Our target was a thioesterase from the bacterium Mucilaginibacter. The site lay across several beta strands, where aromatic and aliphatic side chains sat among small residues, and it extended onto a helix and an acidic stretch near the amino terminus.

The target's sequence was: MEELTICYEYDFALTVRKKNGRLYKNHHIGAIGISFSTALFDAYTILKKQKCEILAINHVKAKSIAFAFDKDGAAVKISLKDRPPVMPDDYEKELSRLPKKH

The binder was a nanobody, and it started as: QVQLQESGGGLVQPGGSLRLSCAASGSTFNIVLTGWYRQAPGKQREQVATITINGRTNYADSVKGRFTISRDNAKNTVYLQMNSLKPEDTAVYYCNAKRLSYETGVEDSWGQGTQVTVSS

Here is the predicted structure of the unmutated complex.
């Protein structure tokens, strides 16, 4: 019997500053998490490796998904059309929880 | 990204017990499934026990009632308590963690393995 793990796929439209100092206002990045915060952190870690700083979250699209795992541990992604995704009340509050630039 | 370090393997007589540990370090966020797998010589790797982020467990039929998986979130460590060991349990035991990754969906991390030998 497969067990479902509920999580969320996000498409973040961000304002980022790249290492050259330029701003990119509509930078899209996908992320997955069991919560908005863990998904945002996923995006943050990718962008940090690229030496990009997140300055704002402009827009977010989201959907609910599930993973089922078979007896060998292989994953199957399942879209959950009828389950609304979890969205935060305040994007700026979520940004403030990310590790600060040094 | 995630490094897994197993410990607790060794040689034990039939009927004995061992406790395996798997300590996770690195980027441990978004880990949704952690578990133990084993591989005996000449056989395919098989799932032994898993625990989800919600704490739900699953066991292979061959170990039900003898093995228990548990997790200590404060230590980022997952345990496998193995009781009533049989020669058939002899294998290299591997820890696995599945982390959500948008780029690949689910990302597997594996430990180096720890030998368990049950010998009469």
């Amino acid at each position: 019997m497969e067990e479902l793990t509920i999580c969320y796929e996000y498409d973040f439209a961000l304002t980022v500053r790249k290492k050259n100092g330029r701003l990119y206002k509509n930078h899209h990045i996908g992320a997955i998490g069991i919560s908005f915060s863990t998904a945002l952190f996923d995006a943050y870690t990718i962008l940090k490796k690229q030496k990009c700083e997140i300055l704002a979250i402009n827009h977010v699209k989201a959907k609910s998904i599930a993973f089922a795992f078979d007896k060998d541990g292989a994953a199957v992604k399942i879209s959950l059309k009828d389950r609304p995704p979890v969205m935060p009340d305040d994007y700026e509050k979520e940004l403030s929880r990310l590790p600060k630039k040094h | 990204q995630v490094q897994l370090q197993e410990s607790g393997g060794g040689l034990v007589q039939p009927g004995g017990s061992l406790r395996l540990s798997c300590a996770a370090s690195g980027s441990t966020f978004n880990i949704v499934l952690t578990g133990w797998y084993r591989q005996a010589p000449g056989k395919q790797r098989e799932q032994v026990a898993t625990i989800t982020i919600n704490g739900r467990t699953n066991y292979a039929d061959s170990v039900k009632g003898r093995f228990t998986i548990s997790r200590d979130n404060a230590k980022n460590t997952v345990y496998l308590q193995m009781n009533s060991l049989k020669p058939e349990d002899t294998a290299v035991y591997y820890c696995n963690a599945k982390r959500l990754s948008y780029e690949t969906g689910v990302e597997d991390s594996w430990g180096q393995g720890t030998q368990v030998t049950v010998s009469s």

Every structure and every effect on binding described here came from computational prediction, and none from a laboratory measurement. Residues were numbered sequentially along each chain, without an antibody numbering scheme. A script chose the substitutions, all in the binder, and each design was made from and compared with the best so far, which I'll call the current lead.

We began in CDR3. Here's what Tyr102 to Ile did to this binder: it lowered predicted affinity. The tyrosine had rested against the target's Glu9, Gly30, Ala31 and Ile32, and with isoleucine the binder could no longer be placed reliably. Glycine and alanine leave a strand's backbone exposed, so a flat ring may have covered that surface better than a branched chain. The starting design remained the current lead.

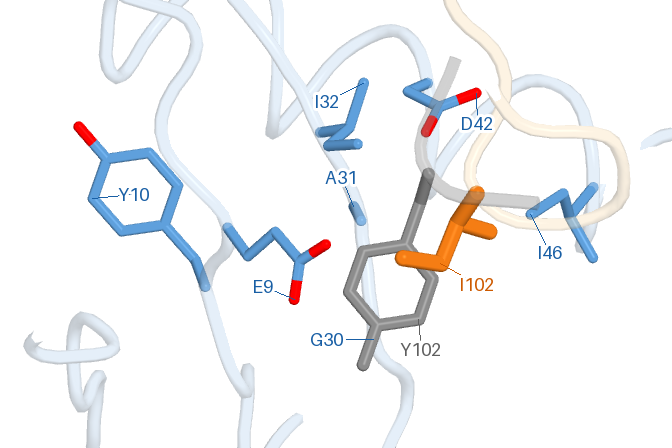
Tyr102 to Ile, with the old side chain in gray, the new one in orange, and target residues including Glu9, Gly30, Ala31 and Ile32 in blue. Here and below, any dashes link polar atoms that lie close in one sampled model; the text goes by what most predictions agree on, which may be fewer bonds.

Here was the call for Tyr102 to Ala: predicted binding was down. Again there was no trustworthy bound arrangement. A methyl group could hardly span the strand surface that the ring had covered, and the tyrosine stayed.

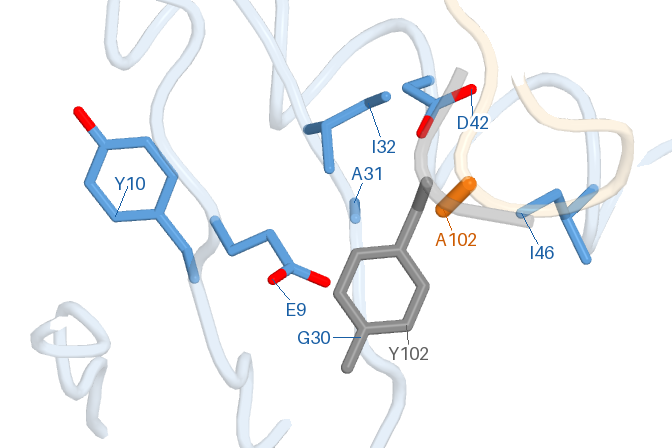
Tyr102 to Ala, beside target Glu9, Gly30, Ala31 and Ile32.

Under Asn30 to Tyr, in CDR1, modelled binding to the target was far worse. The asparagine had hydrogen-bonded to the target's Thr38 and the backbone of its Ile32. With tyrosine, the complex became uncertain. A compact amide can both donate and accept hydrogen bonds, and a bulky ring probably could not do that job in the same space.

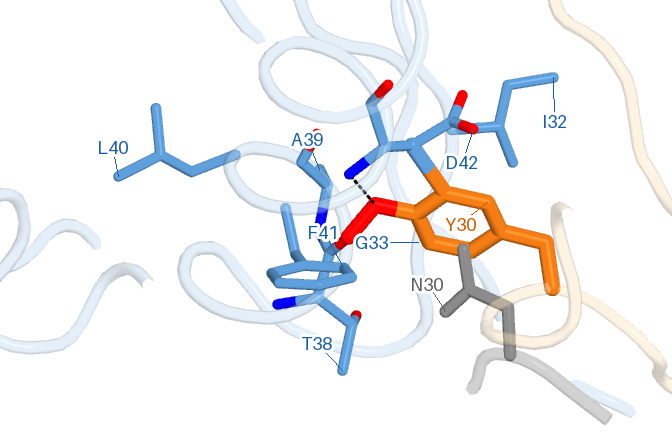
Asn30 to Tyr, among target Ile32, Gly33, Thr38 and Asp42.

Here's what Gly105 to Leu did in CDR3: it raised predicted affinity. Glycine had only grazed the target's Phe67, whereas leucine lay against the target's Lys77. Lysine has a long hydrocarbon stem beneath its charge, which plausibly offered leucine a nonpolar partner. The binder's Asn30 also gained a hydrogen bond to the backbone of target Ile34. This design became the current lead.

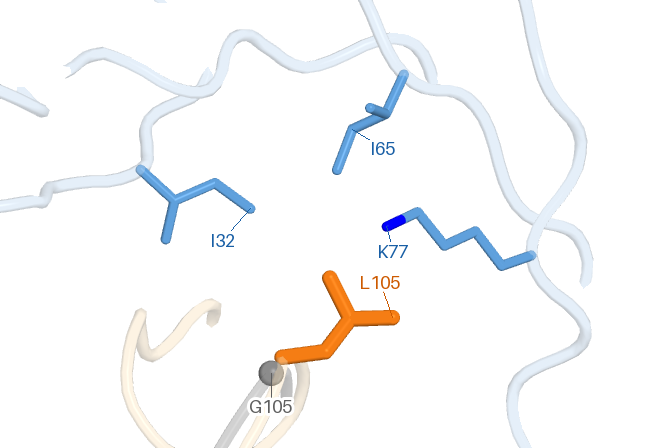
Gly105 to Leu, with target Ile32, Ile65 and Lys77.

The call for Tyr102 to Glu was that computed binding fell sharply. In the current lead the ring covered target Glu9, Gly30 and Ala31, while the variant had no dependable placement. Besides giving up the ring, it may have suffered from bringing a negative charge near the target's Glu9.

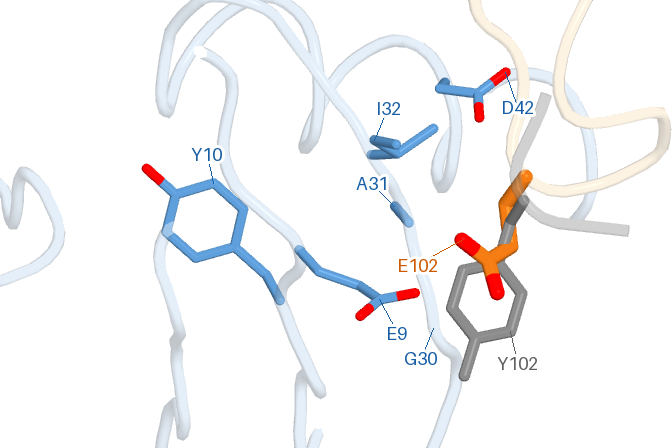
Tyr102 to Glu, near target Glu9, Gly30 and Ala31.

Under Thr52 to Ala in CDR2, together with Tyr102 to Asp, predicted binding was far worse. Thr52 had hydrogen-bonded to target Glu3, and Tyr102 had covered its usual strand patch. Alanine lacks the hydroxyl, and aspartate is short and acidic, so either could have hurt. The resulting complex was too uncertain to read, and I could not divide the blame.

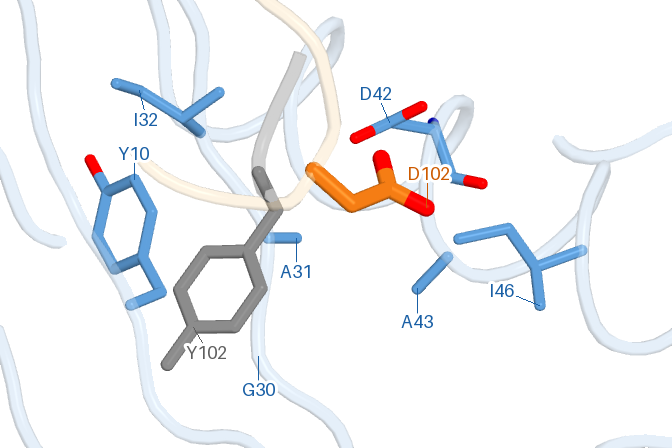
Tyr102 to Asp, laid onto the earlier design's pose, with target Gly30, Ala31, Ile32 and Asp42.

Here's what Tyr102 to Phe and Leu105 to Gly did together: they lowered expected affinity. Phenylalanine kept the contacts with target Glu9, Gly30 and Ala31 and also reached Ile32. Glycine lost the contact with target Lys77 and found no lasting replacement. Since leucine had helped on its own, its removal was the likelier cause, though the pair did not isolate it. The current lead kept Tyr102 and Leu105.

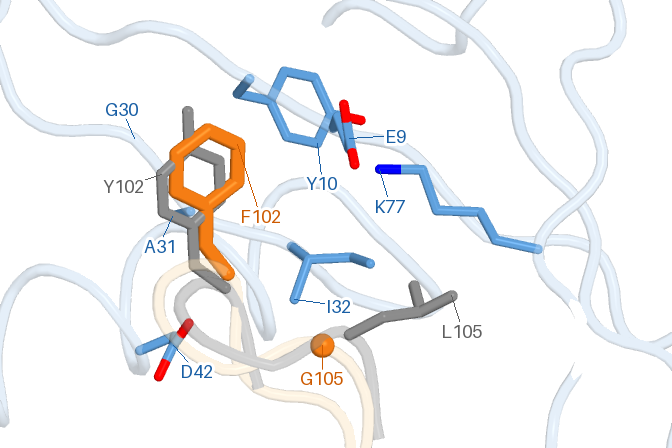
Tyr102 to Phe and Leu105 to Gly, with target Glu9, Gly30, Ala31, Ile32 and Lys77.

Here was the call for Phe29 to His, in CDR1: predicted binding was up. Phenylalanine had leaned on Phe41 and Asp42 of the target's helix. Histidine kept both contacts and added a hydrogen bond to that aspartate, so a polar ring seemed well suited to a patch that was part aromatic and part acidic. The gain came even though binder Asn30 lost its bond to the target's Ile34 backbone and binder Val32 lost touch with target Thr5. His29 was carried forward.

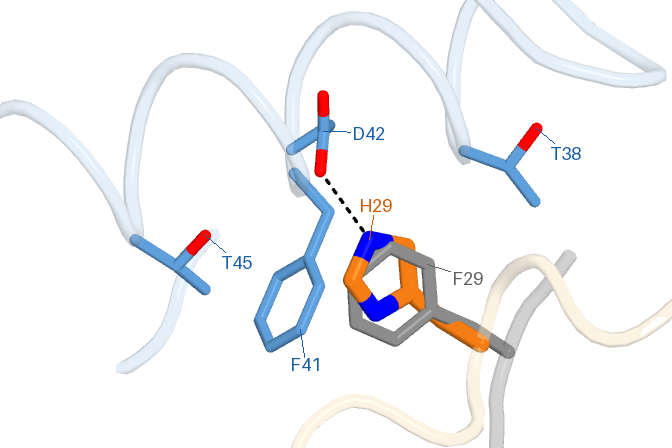
Phe29 to His, alongside target Thr38, Phe41, Asp42 and Thr45.

Under Ile53 to Trp and Arg56 to Tyr, both in CDR2, modelled binding was essentially unaffected. Tryptophan met target Ile34, as isoleucine had. Tyrosine stayed against target Glu3 but gave up arginine's salt bridges to target Glu2 and Glu3. Those bridges may have been worth little, or the larger rings may have made up for them. The current lead did not change.

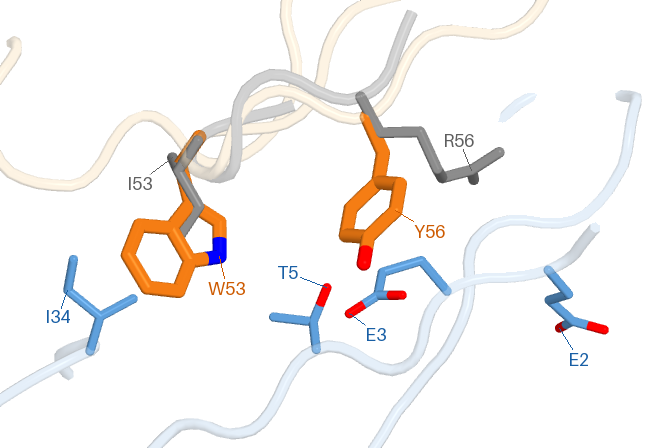
Ile53 to Trp and Arg56 to Tyr, with target Glu2, Glu3, Thr5 and Ile34.

Here's what Asn30 to Arg did: it greatly lowered predicted affinity. Asparagine had been hydrogen-bonded to the backbone of target Ile32, and with arginine no convincing complex emerged. Arginine has plenty of hydrogen-bond donors, so, as with tyrosine here, size and geometry were the probable trouble.

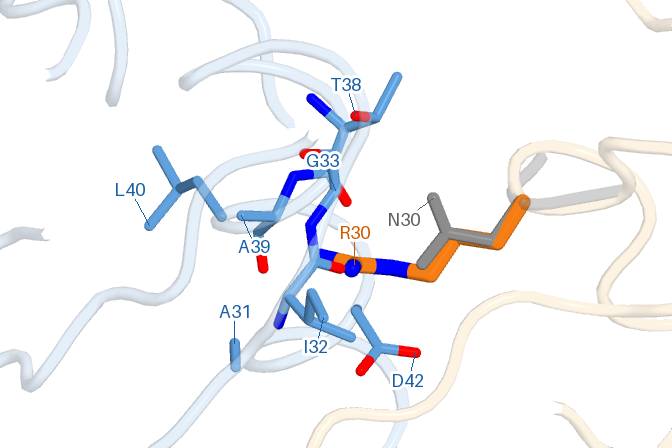
Asn30 to Arg, overlaid on the earlier design's pose, among target Ile32, Gly33, Thr38 and Asp42.

For Tyr102 to Asn, the call was that computed binding was far down. The ring's contacts with target Glu9, Gly30 and Ala31 gave way to an unresolved placement. Asparagine is neutral, so charge repulsion could not explain all the losses at this position. What they shared was the missing ring.

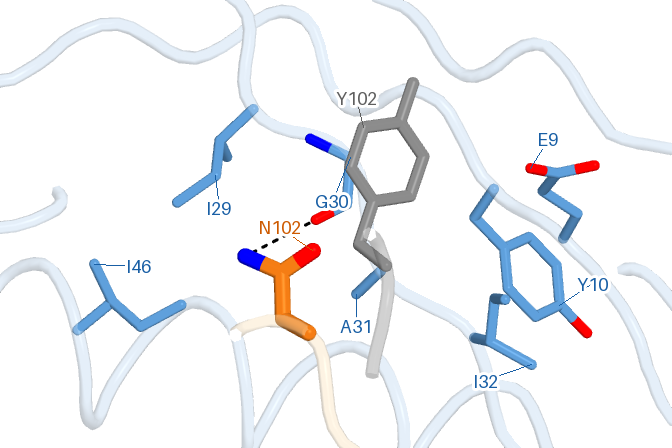
Tyr102 to Asn, next to target Glu9, Gly30, Ala31 and Ile32.

Under Ser101 to Asn, in CDR3, predicted binding was better. Both residues merely brushed target Ile32, so the local contacts did not explain it. Elsewhere, binder Asn30 gained hydrogen bonds to the target's Asp42 and Ile34 backbone, and binder Val32 returned to target Thr5. The effect may have been indirect, through the way the loops settled. Asn101 joined Leu105 and His29 in the current lead.

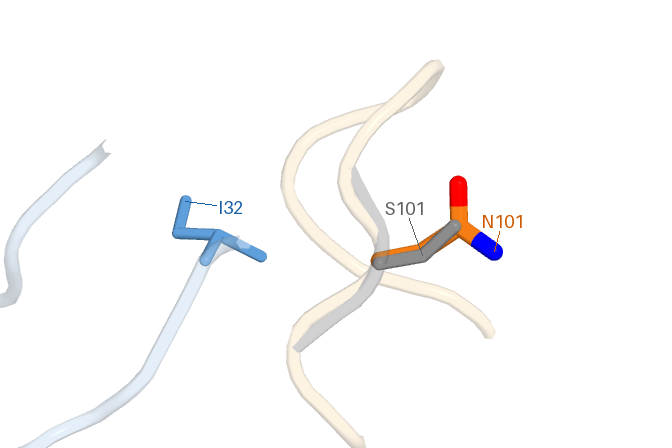
Ser101 to Asn, beside target Ile32.

Here's what Arg99 to Val did in the same loop: it cut predicted affinity severely. Arginine had formed a salt bridge with target Asp42, while the short, uncharged valine made no consistent contact. Binder Asn30 also lost its hydrogen bonds to the target's Thr38 and Ile34 backbone, and binder Asn54 lost its bond to target Glu3. A salt bridge gained between binder Arg56 and target Glu3 did not compensate. Arg99 may therefore have steadied a wider polar network, and it was retained.

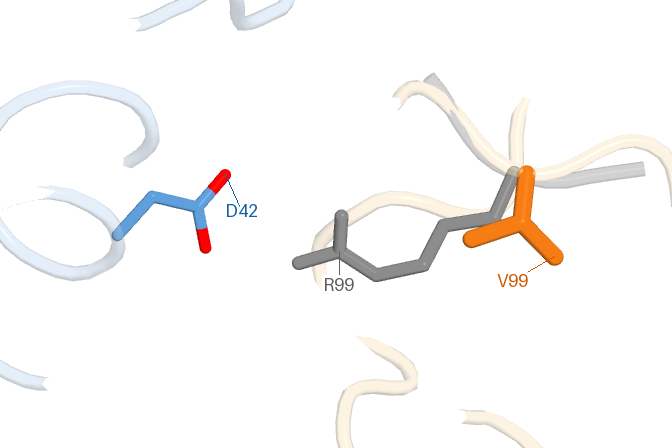
Arg99 to Val, with target Asp42.

Here was the call for Thr52 to Ser with Arg56 to Lys: modelled binding was up. Serine kept the hydrogen bond to target Glu3 without threonine's packing against it, and lysine lay along that glutamate as arginine had. Binder Ile53 lost its contact with target Ile34. These contacts offered no clear reason for the gain, and neither substitution could take sole credit. Both entered the current lead.

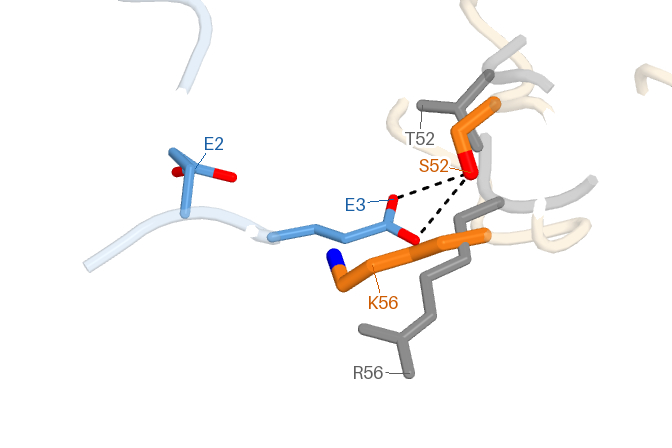
Thr52 to Ser and Arg56 to Lys, near target Glu2 and Glu3.

Under Asn54 to Val in CDR2, combined with Tyr102 to Gly, expected binding was far worse. Asn54 had hydrogen-bonded to target Glu3, which valine's side chain cannot do, and glycine left nothing to cover the target's strands. The variant could not be positioned with any assurance. That fitted the earlier removals of the ring, but left the separate cost of valine unknown.

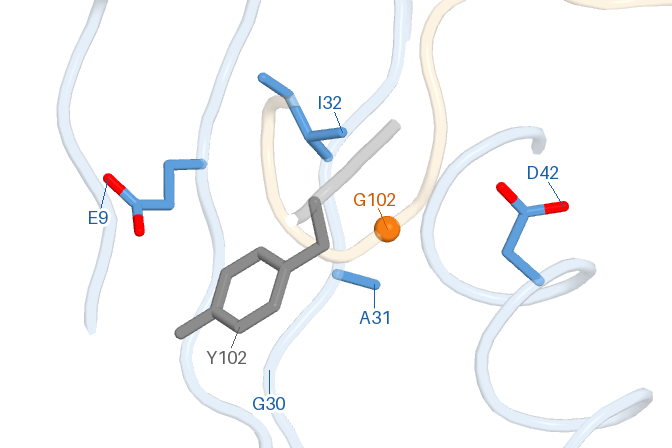
Tyr102 to Gly, superimposed on the earlier design's pose, with target Glu9, Gly30, Ala31 and Ile32.

Here's what Lys98 to Asn and Val106 to Gln did in CDR3: they lowered predicted affinity by a wide margin. Lysine had lain against target Phe69 and Gly73 and hydrogen-bonded to that glycine's backbone, whereas asparagine reached only Phe69. Valine had nestled against target Phe67, Phe69 and Ala75. Glutamine left both rings, kept the alanine contact, and bonded to the target backbone at Gly73 and Ala75.

Farther away, binder Asn30 and Leu100 lost their contacts with target Ile34 while binder Ile53 regained its own, and binder Asn54 lost its bond to target Glu3. My reading was that the new hydrogen bonds could not repay the lost packing and polar contacts, although the two substitutions were not separated.

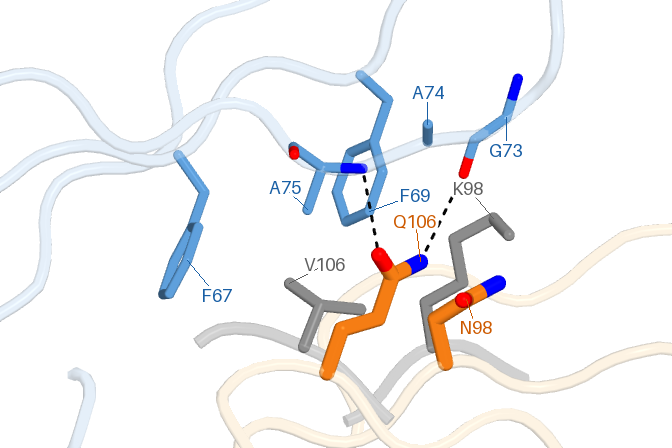
Lys98 to Asn and Val106 to Gln, with target Phe67, Phe69, Gly73 and Ala75.

The call for Tyr102 to Phe on its own was that predicted binding was about flat. Phenylalanine still covered target Glu9, Gly30 and Ala31, though it no longer met Ile32. This suggested that the ring mattered and the hydroxyl was dispensable, and it supported blaming the earlier paired loss on the removal of Leu105. The current lead kept tyrosine.

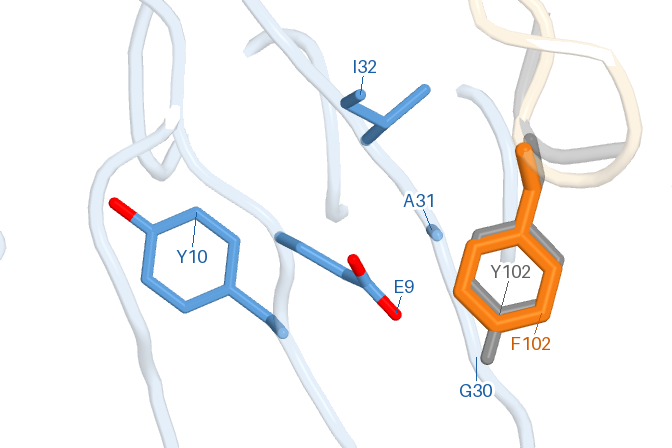
Tyr102 to Phe, alongside target Glu9, Gly30, Ala31 and Ile32.

Under Asn58 to Arg, in CDR2, computed binding was more or less unaffected. Asparagine had scarcely reached target Glu2, while arginine formed a salt bridge with it and hydrogen-bonded to the backbone of target Asp70. Shedding water and immobilizing a long side chain may have cost as much as those contacts earned. The substitution was not carried forward.

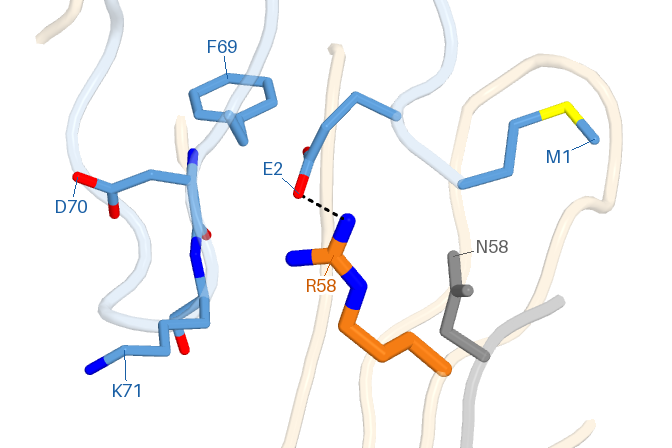
Asn58 to Arg, near target Glu2, Phe69, Asp70 and Lys71.

Here's what Leu100 to Met did in CDR3: it lowered predicted affinity steeply. Both side chains touched target Cys7, Ile32, Gly33, Ile34 and Phe67, so their partners alone did not explain the drop. Binder Asn30 lost its bond to the backbone of target Ile34, while binder Ile53 gained contact with that residue. Perhaps branched leucine fitted this hydrophobic patch in a way that the longer, more flexible methionine could not. Leucine stayed.

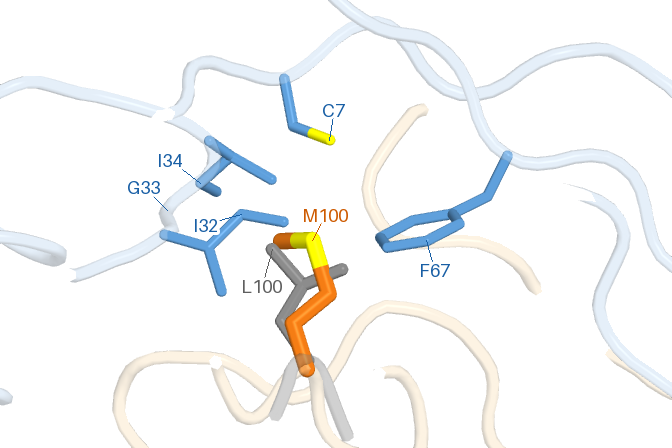
Leu100 to Met, among target Cys7, Ile32, Gly33, Ile34 and Phe67.

The best design overall thus carried Phe29 to His, Thr52 to Ser, Arg56 to Lys, Ser101 to Asn and Gly105 to Leu. It was predicted to bind far better than the starting nanobody, and its interface was modelled with confidence.

Its sequence was: QVQLQESGGGLVQPGGSLRLSCAASGSTHNIVLTGWYRQAPGKQREQVATISINGKTNYADSVKGRFTISRDNAKNTVYLQMNSLKPEDTAVYYCNAKRLNYETLVEDSWGQGTQVTVSS

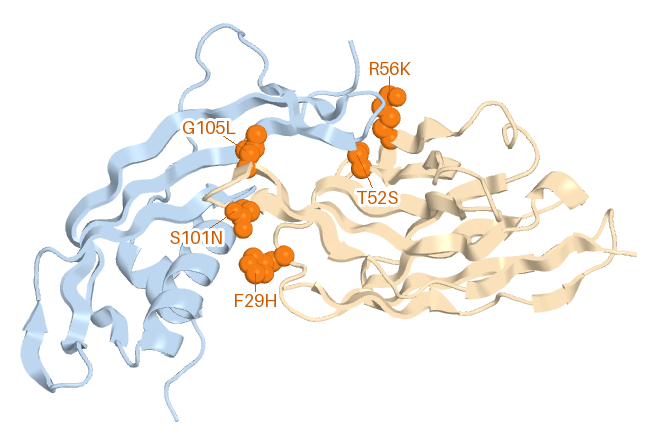
The whole final complex, with the target in pale blue, the binder in pale orange, and the side chains that differ from the start as orange spheres.

So what did this target want from a binder? Across its strands, the predictions favored closely fitted packing from CDR3. That meant leucine at binder position 100 and an aromatic ring, tyrosine or phenylalanine, at 102. It also meant leucine at 105, against target Phe67 and Lys77, and the pair Lys98 and Val106 around target Phe69, which the binder's Val32 and Leu33 also touched.

Around the helix, they favored a polar network, with binder His29, Asn30 and Arg99 all engaging target Asp42, and the compact Asn30 also bonding to the target's backbone at Ile32 and Ile34. Asparagine at binder position 101 helped, apparently indirectly. CDR2 seemed more tolerant: Ser52 and Lys56 were favored as a pair, joining Asn54 against target Glu3, while an added salt bridge nearby brought no clear benefit.

The changes to avoid in the binder, by these predictions, were removing the ring at 102, putting a large residue at 30, trading arginine at 99 for a short nonpolar side chain, and replacing Lys98 and Val106 together with amides. Even methionine at 100 was strongly disfavored, which suggested that a side chain there needed the proper shape as well as the proper chemistry.